Fitting a Minibinder to an Ig-like Domain

How can a small helical protein grip a surface where greasy side chains lie beside charged ones? It must cover nonpolar strands without taking water from polar groups that get no partner in return. This is the problem posed by our target, an Ig-like domain-containing protein.

Target sequence: IGKAGTAKEVITRTVKVTNVGRPSMAEDRSTVTAATGMTVTPASASVVKGQSTTLTVAFQPEGVTDKSFRAVSADKTKATVSVSGMTITVNGVAAGKVNIPVVSSNGEFAAVAEITVTAS

Starting binder: SSEEEDEEEFEEELQENYEKLVTDREALRKFLRRFGSNRANRAIVAAMYAAGTGITYAEAKRVVEREMREA

Computed backbone of the complex, before any changes:
Amino acid sequence: IGKAGTAKEVITRTVKVTNVGRPSMAEDRSTVTAATGMTVTPASASVVKGQSTTLTVAFQPEGVTDKSFRAVSADKTKATVSVSGMTITVNGVAAGKVNIPVVSSNGEFAAVAEITVTAS
Amino acid sequence: SSEEEDEEEFEEELQENYEKLVTDREALRKFLRRFGSNRANRAIVAAMYAAGTGITYAEAKRVVEREMREA
Repeated sequence: IGKAGTAKEVITRTVKVTNVGRPSMAEDRSTVTAATGMTVTPASASVVKGQSTTLTVAFQPEGVTDKSFRAVSADKTKATVSVSGMTITVNGVAAGKVNIPVVSSNGEFAAVAEITVTAS
Repeated sequence: SSEEEDEEEFEEELQENYEKLVTDREALRKFLRRFGSNRANRAIVAAMYAAGTGITYAEAKRVVEREMREA
């Protein structure tokens, strides 16, 4: 009676055809697009110690479903990294050069950014 | 707890051994014996190897896979 949810569920089901109706209960597999590449931009950057800069990860082609990746600093005494969404924040710690390898989680793609941390 | 510790340990050891992994094949093999069962770890090592030697990532992946098999 007050169970309008039943009718709404039917309506919601119909509206959920927005994704070409691979059912909303269906896995996102109906729209899986495999990556053909990954890039990290910029490929090199400078940052003053105590400051931060960002790198942007992108997968090709647009619409790739699995965009998971891992980024590591090769030397945390020079720079540290953190990841949010498709953005890697690089925090300068001490002057020097350091590589930031970035790899897709399935291991198929990799890019290495070079960071130069300056004293000033 | 041990998963977080394992990631931190990998990153610490990677930092300590970075140059040796590129220049010393036995060091690479020992490192991979310890950390190489994890796919993301192998990929990171391959990426650094490629950057350090100038070969492609695909070639570096093959080097890493060979060294793991022979380790």

The target's strands present Val72, Pro101, Val103 and Val112, along with Arg70, while its loops supply Asp75, Lys76 and Ser105. Each candidate makes one mutation in the template, the best binder so far. All structures and outcomes here come from a structural model, so they are plausible predictions that no experiment has checked.

Problem: Met48, in the binder's third helix, rests on target Pro101. What happens if we mutate Met48 to Arg?

Solution: There is a large predicted gain, and this candidate becomes the template. Arg48 makes no lasting contact with the target, so its contacts do not explain the benefit.

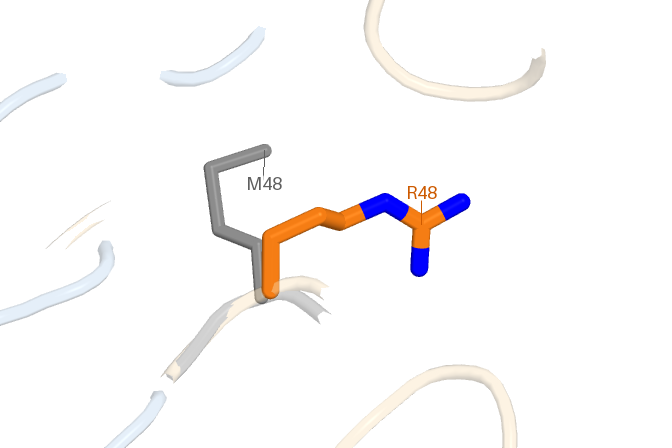
Met48 to Arg, with the old binder laid onto the new pose, the old side chain gray and the new orange; target residues, blue elsewhere, are too distant to draw. Throughout, dashed lines are the polar contacts of just the one model drawn; the text goes by what most predictions agree on, which may be fewer bonds.

Problem: Thr56 lies in a binder loop, with no steady target partner. Does Thr56 to Ser matter?

Solution: The prediction is essentially unchanged, and we keep the template. Serine finds no partner either, so the missing methyl group probably counts for little.

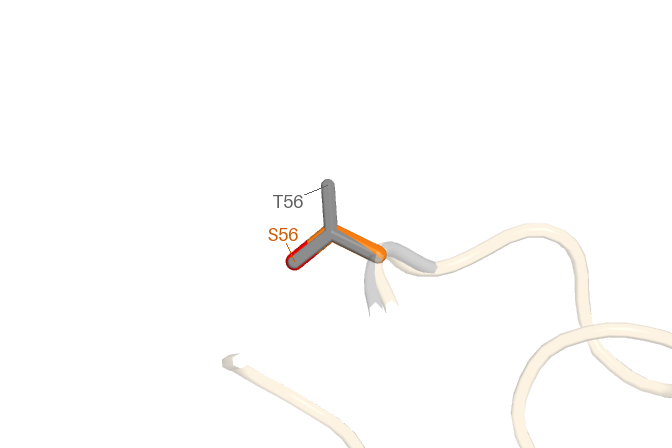
Thr56 to Ser, with no target residue near enough to show.

Problem: Ile44, in the third helix, lies against target Arg70, Val72 and Val103. How does Ile44 to Met fare?

Solution: It brings a large predicted loss. Methionine keeps those neighbors and adds Pro101, but binder Glu11 and Gln15 lose their salt bridge and hydrogen bond to target Lys76. A flexible chain may seat the binder differently from compact, branched isoleucine.

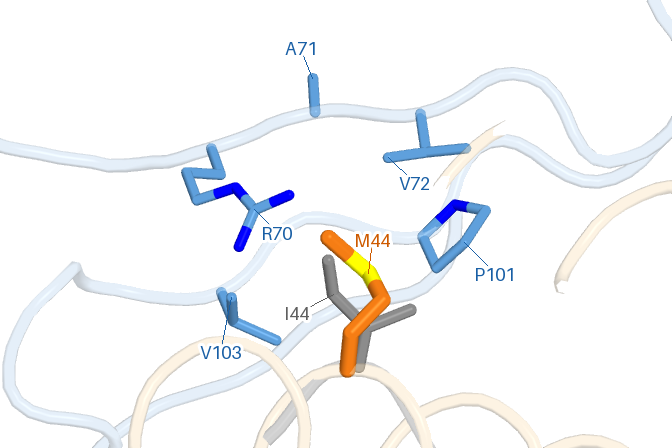
Ile44 to Met, beside target Arg70, Val72, Pro101 and Val103.

Problem: Ala47, a turn further along, only grazes target Val103, Ala110 and Val112. What follows from Ala47 to Gly?

Solution: A large predicted loss follows. Glycine still brushes Ala110 and Val112, but no longer Val103. Alanine's methyl group may fill a small space, and glycine also tends to destabilize helices.

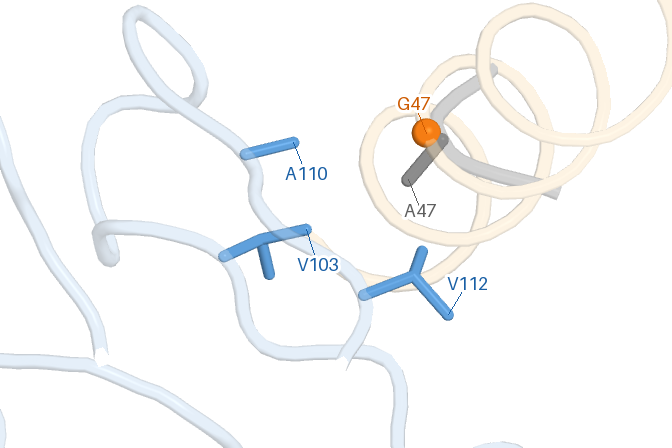
Ala47 to Gly, with target Val103, Ala110 and Val112.

Problem: Tyr57, in the fourth helix, lies along target residues Gly107 through Ala110 and hydrogen-bonds to the Gly107 backbone. What do you expect from Tyr57 to Met?

Solution: The predicted loss is large. Methionine merely skims Ala110, probably because it offers neither a broad ring to cover this stretch nor a hydroxyl to anchor it.

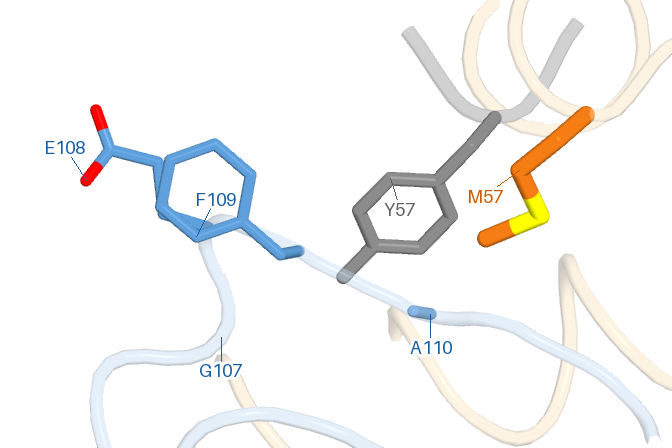
Tyr57 to Met, with target Gly107, Glu108, Phe109 and Ala110.

Problem: Return to binder Ala47 and its light touch on target Val103, Ala110 and Val112. What about Ala47 to Leu?

Solution: We get a large predicted loss. Leucine presses on target Pro101, Ala110 and Val112, but the binder shifts, and its Phe10, Glu11 and Ile44 lose their hold on target Arg70. The extra bulk seems to displace the helix.

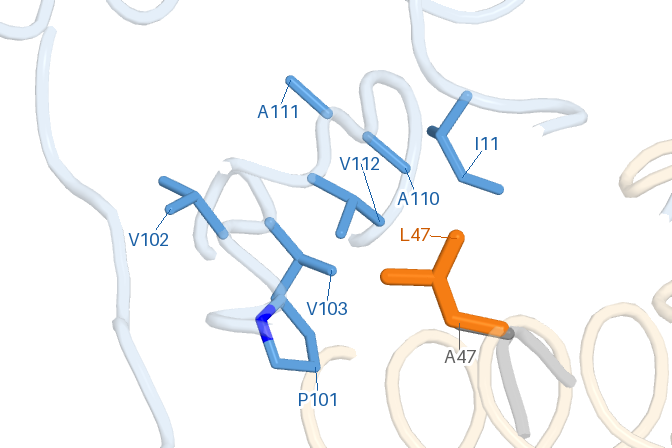
Ala47 to Leu, with the old binder laid onto the new pose, near target Pro101, Val103, Ala110 and Val112.

Problem: Tyr18, in the first helix, touches target Ala74 and Asn99, hydrogen-bonding to the latter. What does Tyr18 to Asn do?

Solution: This candidate shows a large predicted loss. The new side chain scarcely reaches Ala74 and, although polar, appears too short to bond with Asn99.

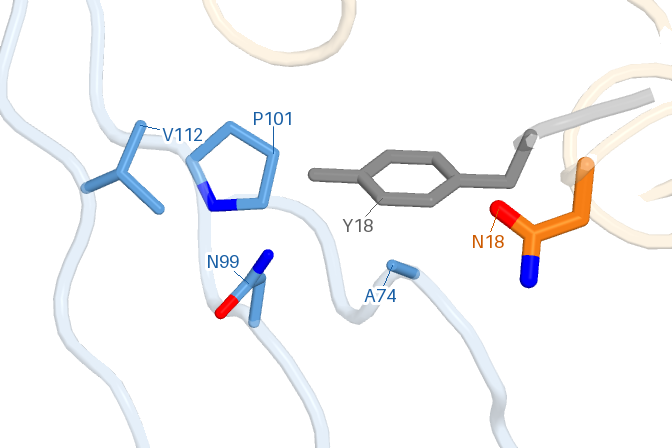
Tyr18 to Asn, near target Ala74 and Asn99.

Problem: With the same contacts to target Ala74 and Asn99 in play, how does the nonpolar mutation Tyr18 to Val compare with the template?

Solution: It too gives a large predicted loss, leaving only a faint touch on Ala74. With both short replacements faring poorly, tyrosine's reach probably matters.

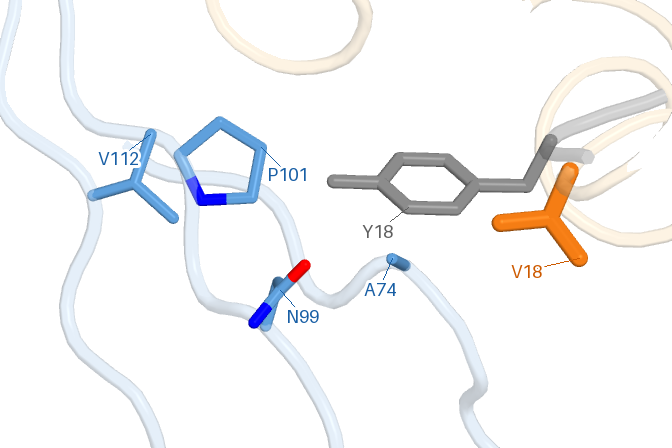
Tyr18 to Val, near target Ala74 and Asn99.

Problem: Binder Ala47 sits just within reach of target Val103, Ala110 and Val112. Valine falls between alanine and leucine in size, so where does Ala47 to Val land?

Solution: The result is a large predicted loss. Valine meets target Pro101, while binder Phe10 and Glu11 lose their interactions with target Arg70. Glycine, valine and leucine together suggest a space suited to one methyl group.

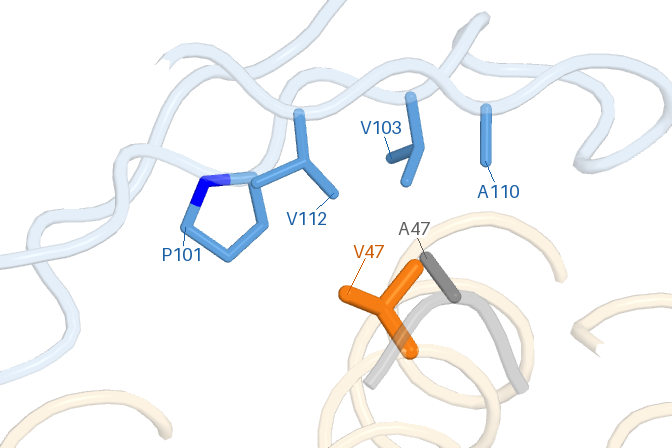
Ala47 to Val, with target Pro101, Val103, Ala110 and Val112.

Problem: Suppose a ring replaces the isoleucine that meets target Arg70, Val72 and Val103. What comes of Ile44 to Phe?

Solution: It is a predicted loss, though milder than with methionine. The ring adds target Ala71 and Pro101 to its neighbors, but Arg70 loses its contact with binder Phe10 and its hydrogen bond with binder Asn41. Wider coverage apparently fails to repay that disruption.

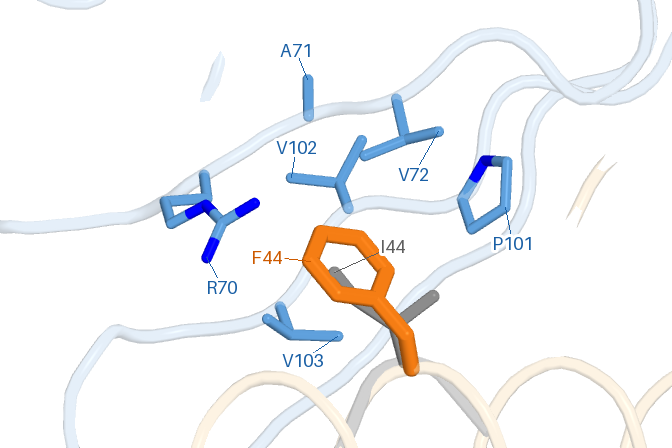
Ile44 to Phe, among target Arg70, Ala71, Val72, Pro101 and Val103.

Problem: Gln15, in the first helix, rests on target Ala74 and Asp75 and hydrogen-bonds to the Lys76 backbone. How does this target loop receive Gln15 to Phe?

Solution: The mutation causes a large predicted loss. Of those contacts only Asp75 remains, and the ring cannot form the hydrogen bond, which likely makes it a poor match for this polar loop.

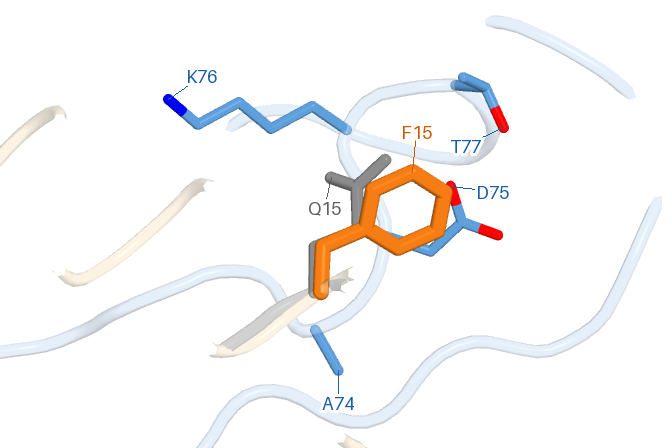
Gln15 to Phe, beside target Ala74, Asp75, Lys76 and Thr77.

Problem: Ala40, in the third helix, lightly brushes target Arg70, Val103 and Ser105. What is the effect of Ala40 to Glu?

Solution: A predicted gain makes this the template, now carrying Glu40 and Arg48. Glutamate forms a salt bridge with Arg70 and a hydrogen bond with Ser105. Engaging two polar partners plausibly repays the cost of drawing a carboxylate out of water.

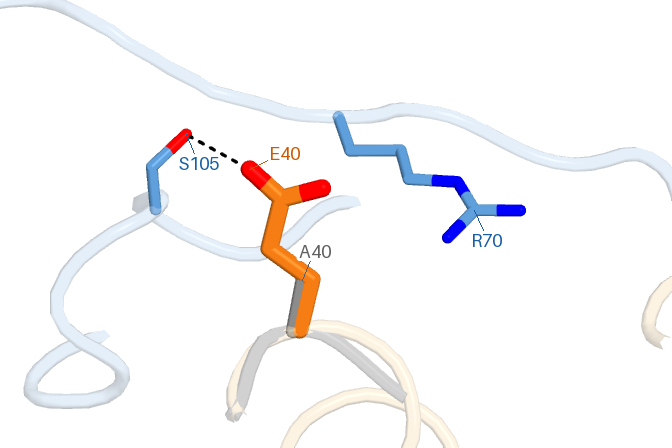
Ala40 to Glu, with target Arg70 and Ser105.

Problem: In this template, Ile44 still contacts target Arg70, Val72 and Val103. What if we mutate Ile44 to Trp?

Solution: The predicted loss is large, and the binder cannot be placed reliably enough to assign contacts. Tryptophan is presumably too bulky for a spot that suits isoleucine's shape.

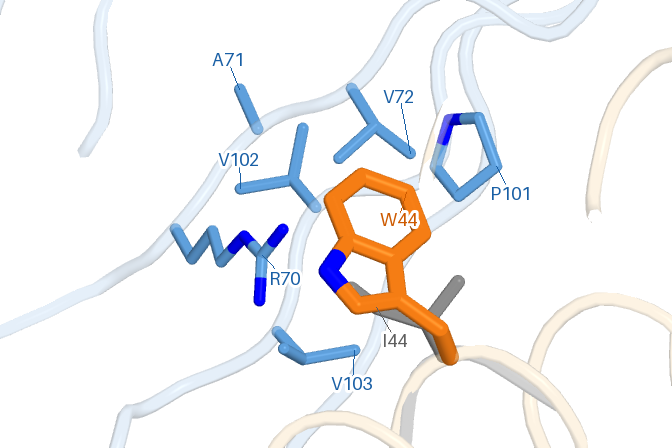
Ile44 to Trp, laid onto the template's pose, near target Arg70, Val72, Pro101 and Val103.

Problem: Binder Glu40 links target Arg70 and Ser105. Glu40 to Asp keeps the charge and removes one methylene group. Does that register?

Solution: It registers as a large predicted loss. Aspartate touches Arg70 but makes neither the salt bridge nor the Ser105 hydrogen bond, suggesting that the charge needs glutamate's length to be useful.

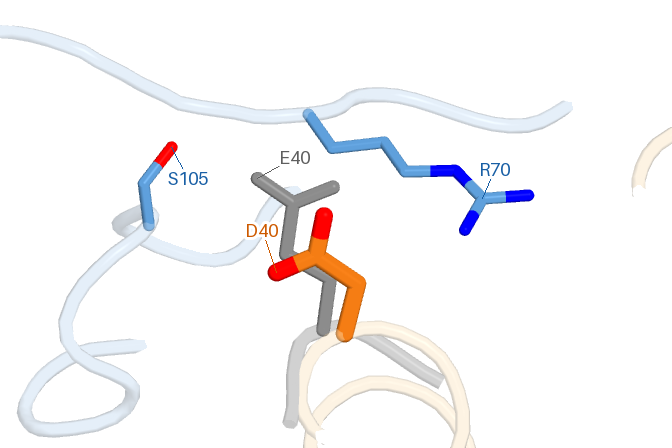
Glu40 to Asp, with target Arg70 and Ser105.

Problem: The binder's loop residue Thr56 still has no regular target contact. How does Thr56 to Ser behave with Glu40 present?

Solution: Once more the prediction stays about level, and threonine remains. Neither residue engages the target, which probably explains the indifference.

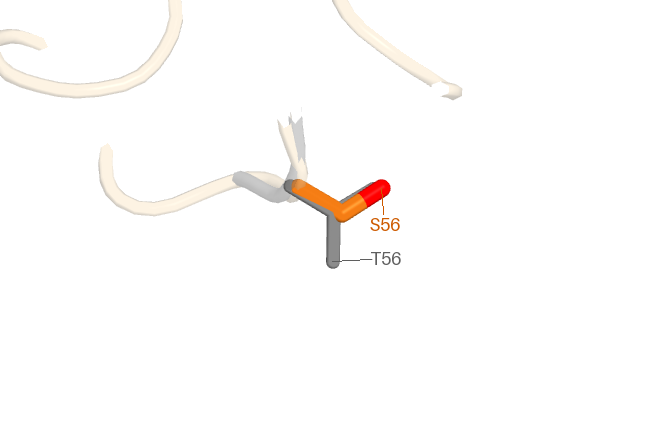
Thr56 to Ser, with no target residue within drawing range.

Problem: Binder Arg48 has no stable partner on the target. What happens if we now revert Arg48 to Met?

Solution: Reverting produces a large predicted loss. Methionine settles against target Ala74, Asn99 and Pro101, while binder Gln15 loses its packing with Ala74, and binder Tyr18 with both Ala74 and Asn99. Perhaps methionine competes for surface that arginine leaves to the first helix.

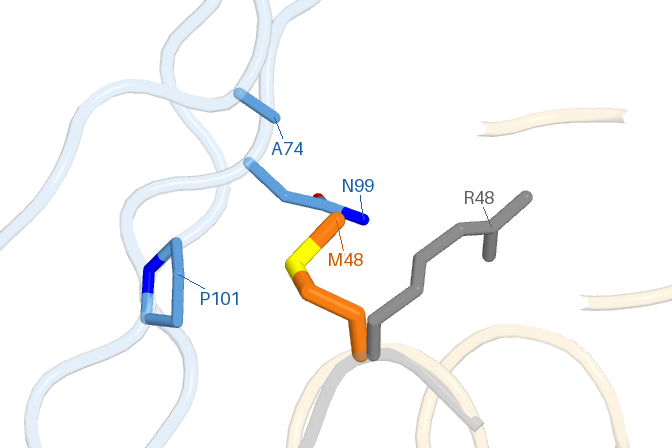
Arg48 to Met, with the old binder laid onto the new pose, near target Ala74, Asn99 and Pro101.

Problem: Binder Ala47 continues to graze target Val103, Ala110 and Val112. With Glu40 now holding target Arg70, how does Ala47 to Leu turn out?

Solution: Again we see a large predicted loss. Leucine contacts all three and Pro101, but binder Tyr18 lets go of target Asn99, and binder Gln15 of target Ala74. Crowding here seems to cost contacts elsewhere in either template.

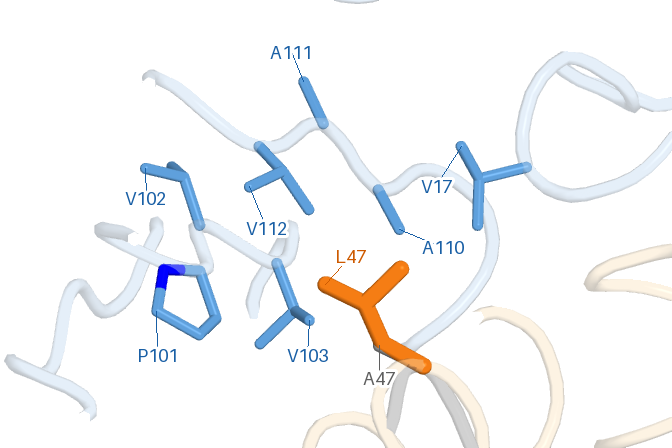
Ala47 to Leu, with the old binder laid onto the new pose, beside target Pro101, Val103, Ala110 and Val112.

The best design overall combines Met48 to Arg with Ala40 to Glu. It shows a large predicted gain over the start, with a confidently modelled interface.

Final binder: SSEEEDEEEFEEELQENYEKLVTDREALRKFLRRFGSNRENRAIVAARYAAGTGITYAEAKRVVEREMREA

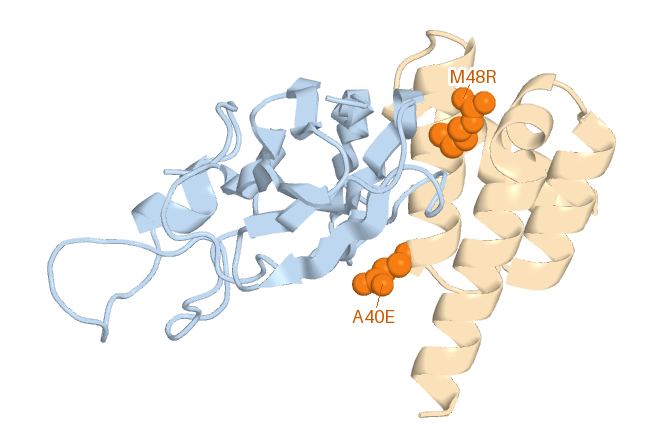
The final complex, with the target pale blue, the binder pale orange, and the changed side chains, Glu40 and Arg48, as orange spheres.

What, then, does this target want? The predictions favor surrounding its Arg70 with binder Phe10, Glu11, Asn41 and a glutamate at position 40, long enough to reach target Ser105 as well. Over the nonpolar strands, they favor compact binder side chains: isoleucine at 44 and alanine at 47, accompanied by the untested Ala43 and Ala51. Around these, they favor residues that both pack and hydrogen-bond, pairing binder Gln15 with the target's Lys76 backbone, binder Tyr18 with target Asn99, and binder Tyr57 with the target's Gly107 backbone.

At binder position 48, arginine is preferred to methionine, while 56 accepts threonine or serine. The predictions discourage shortening or removing the hydrogen-bonding side chains, placing glycine at 47, and putting longer or bulkier groups at 44 or 47, where added local contact repeatedly comes with losses elsewhere in the interface.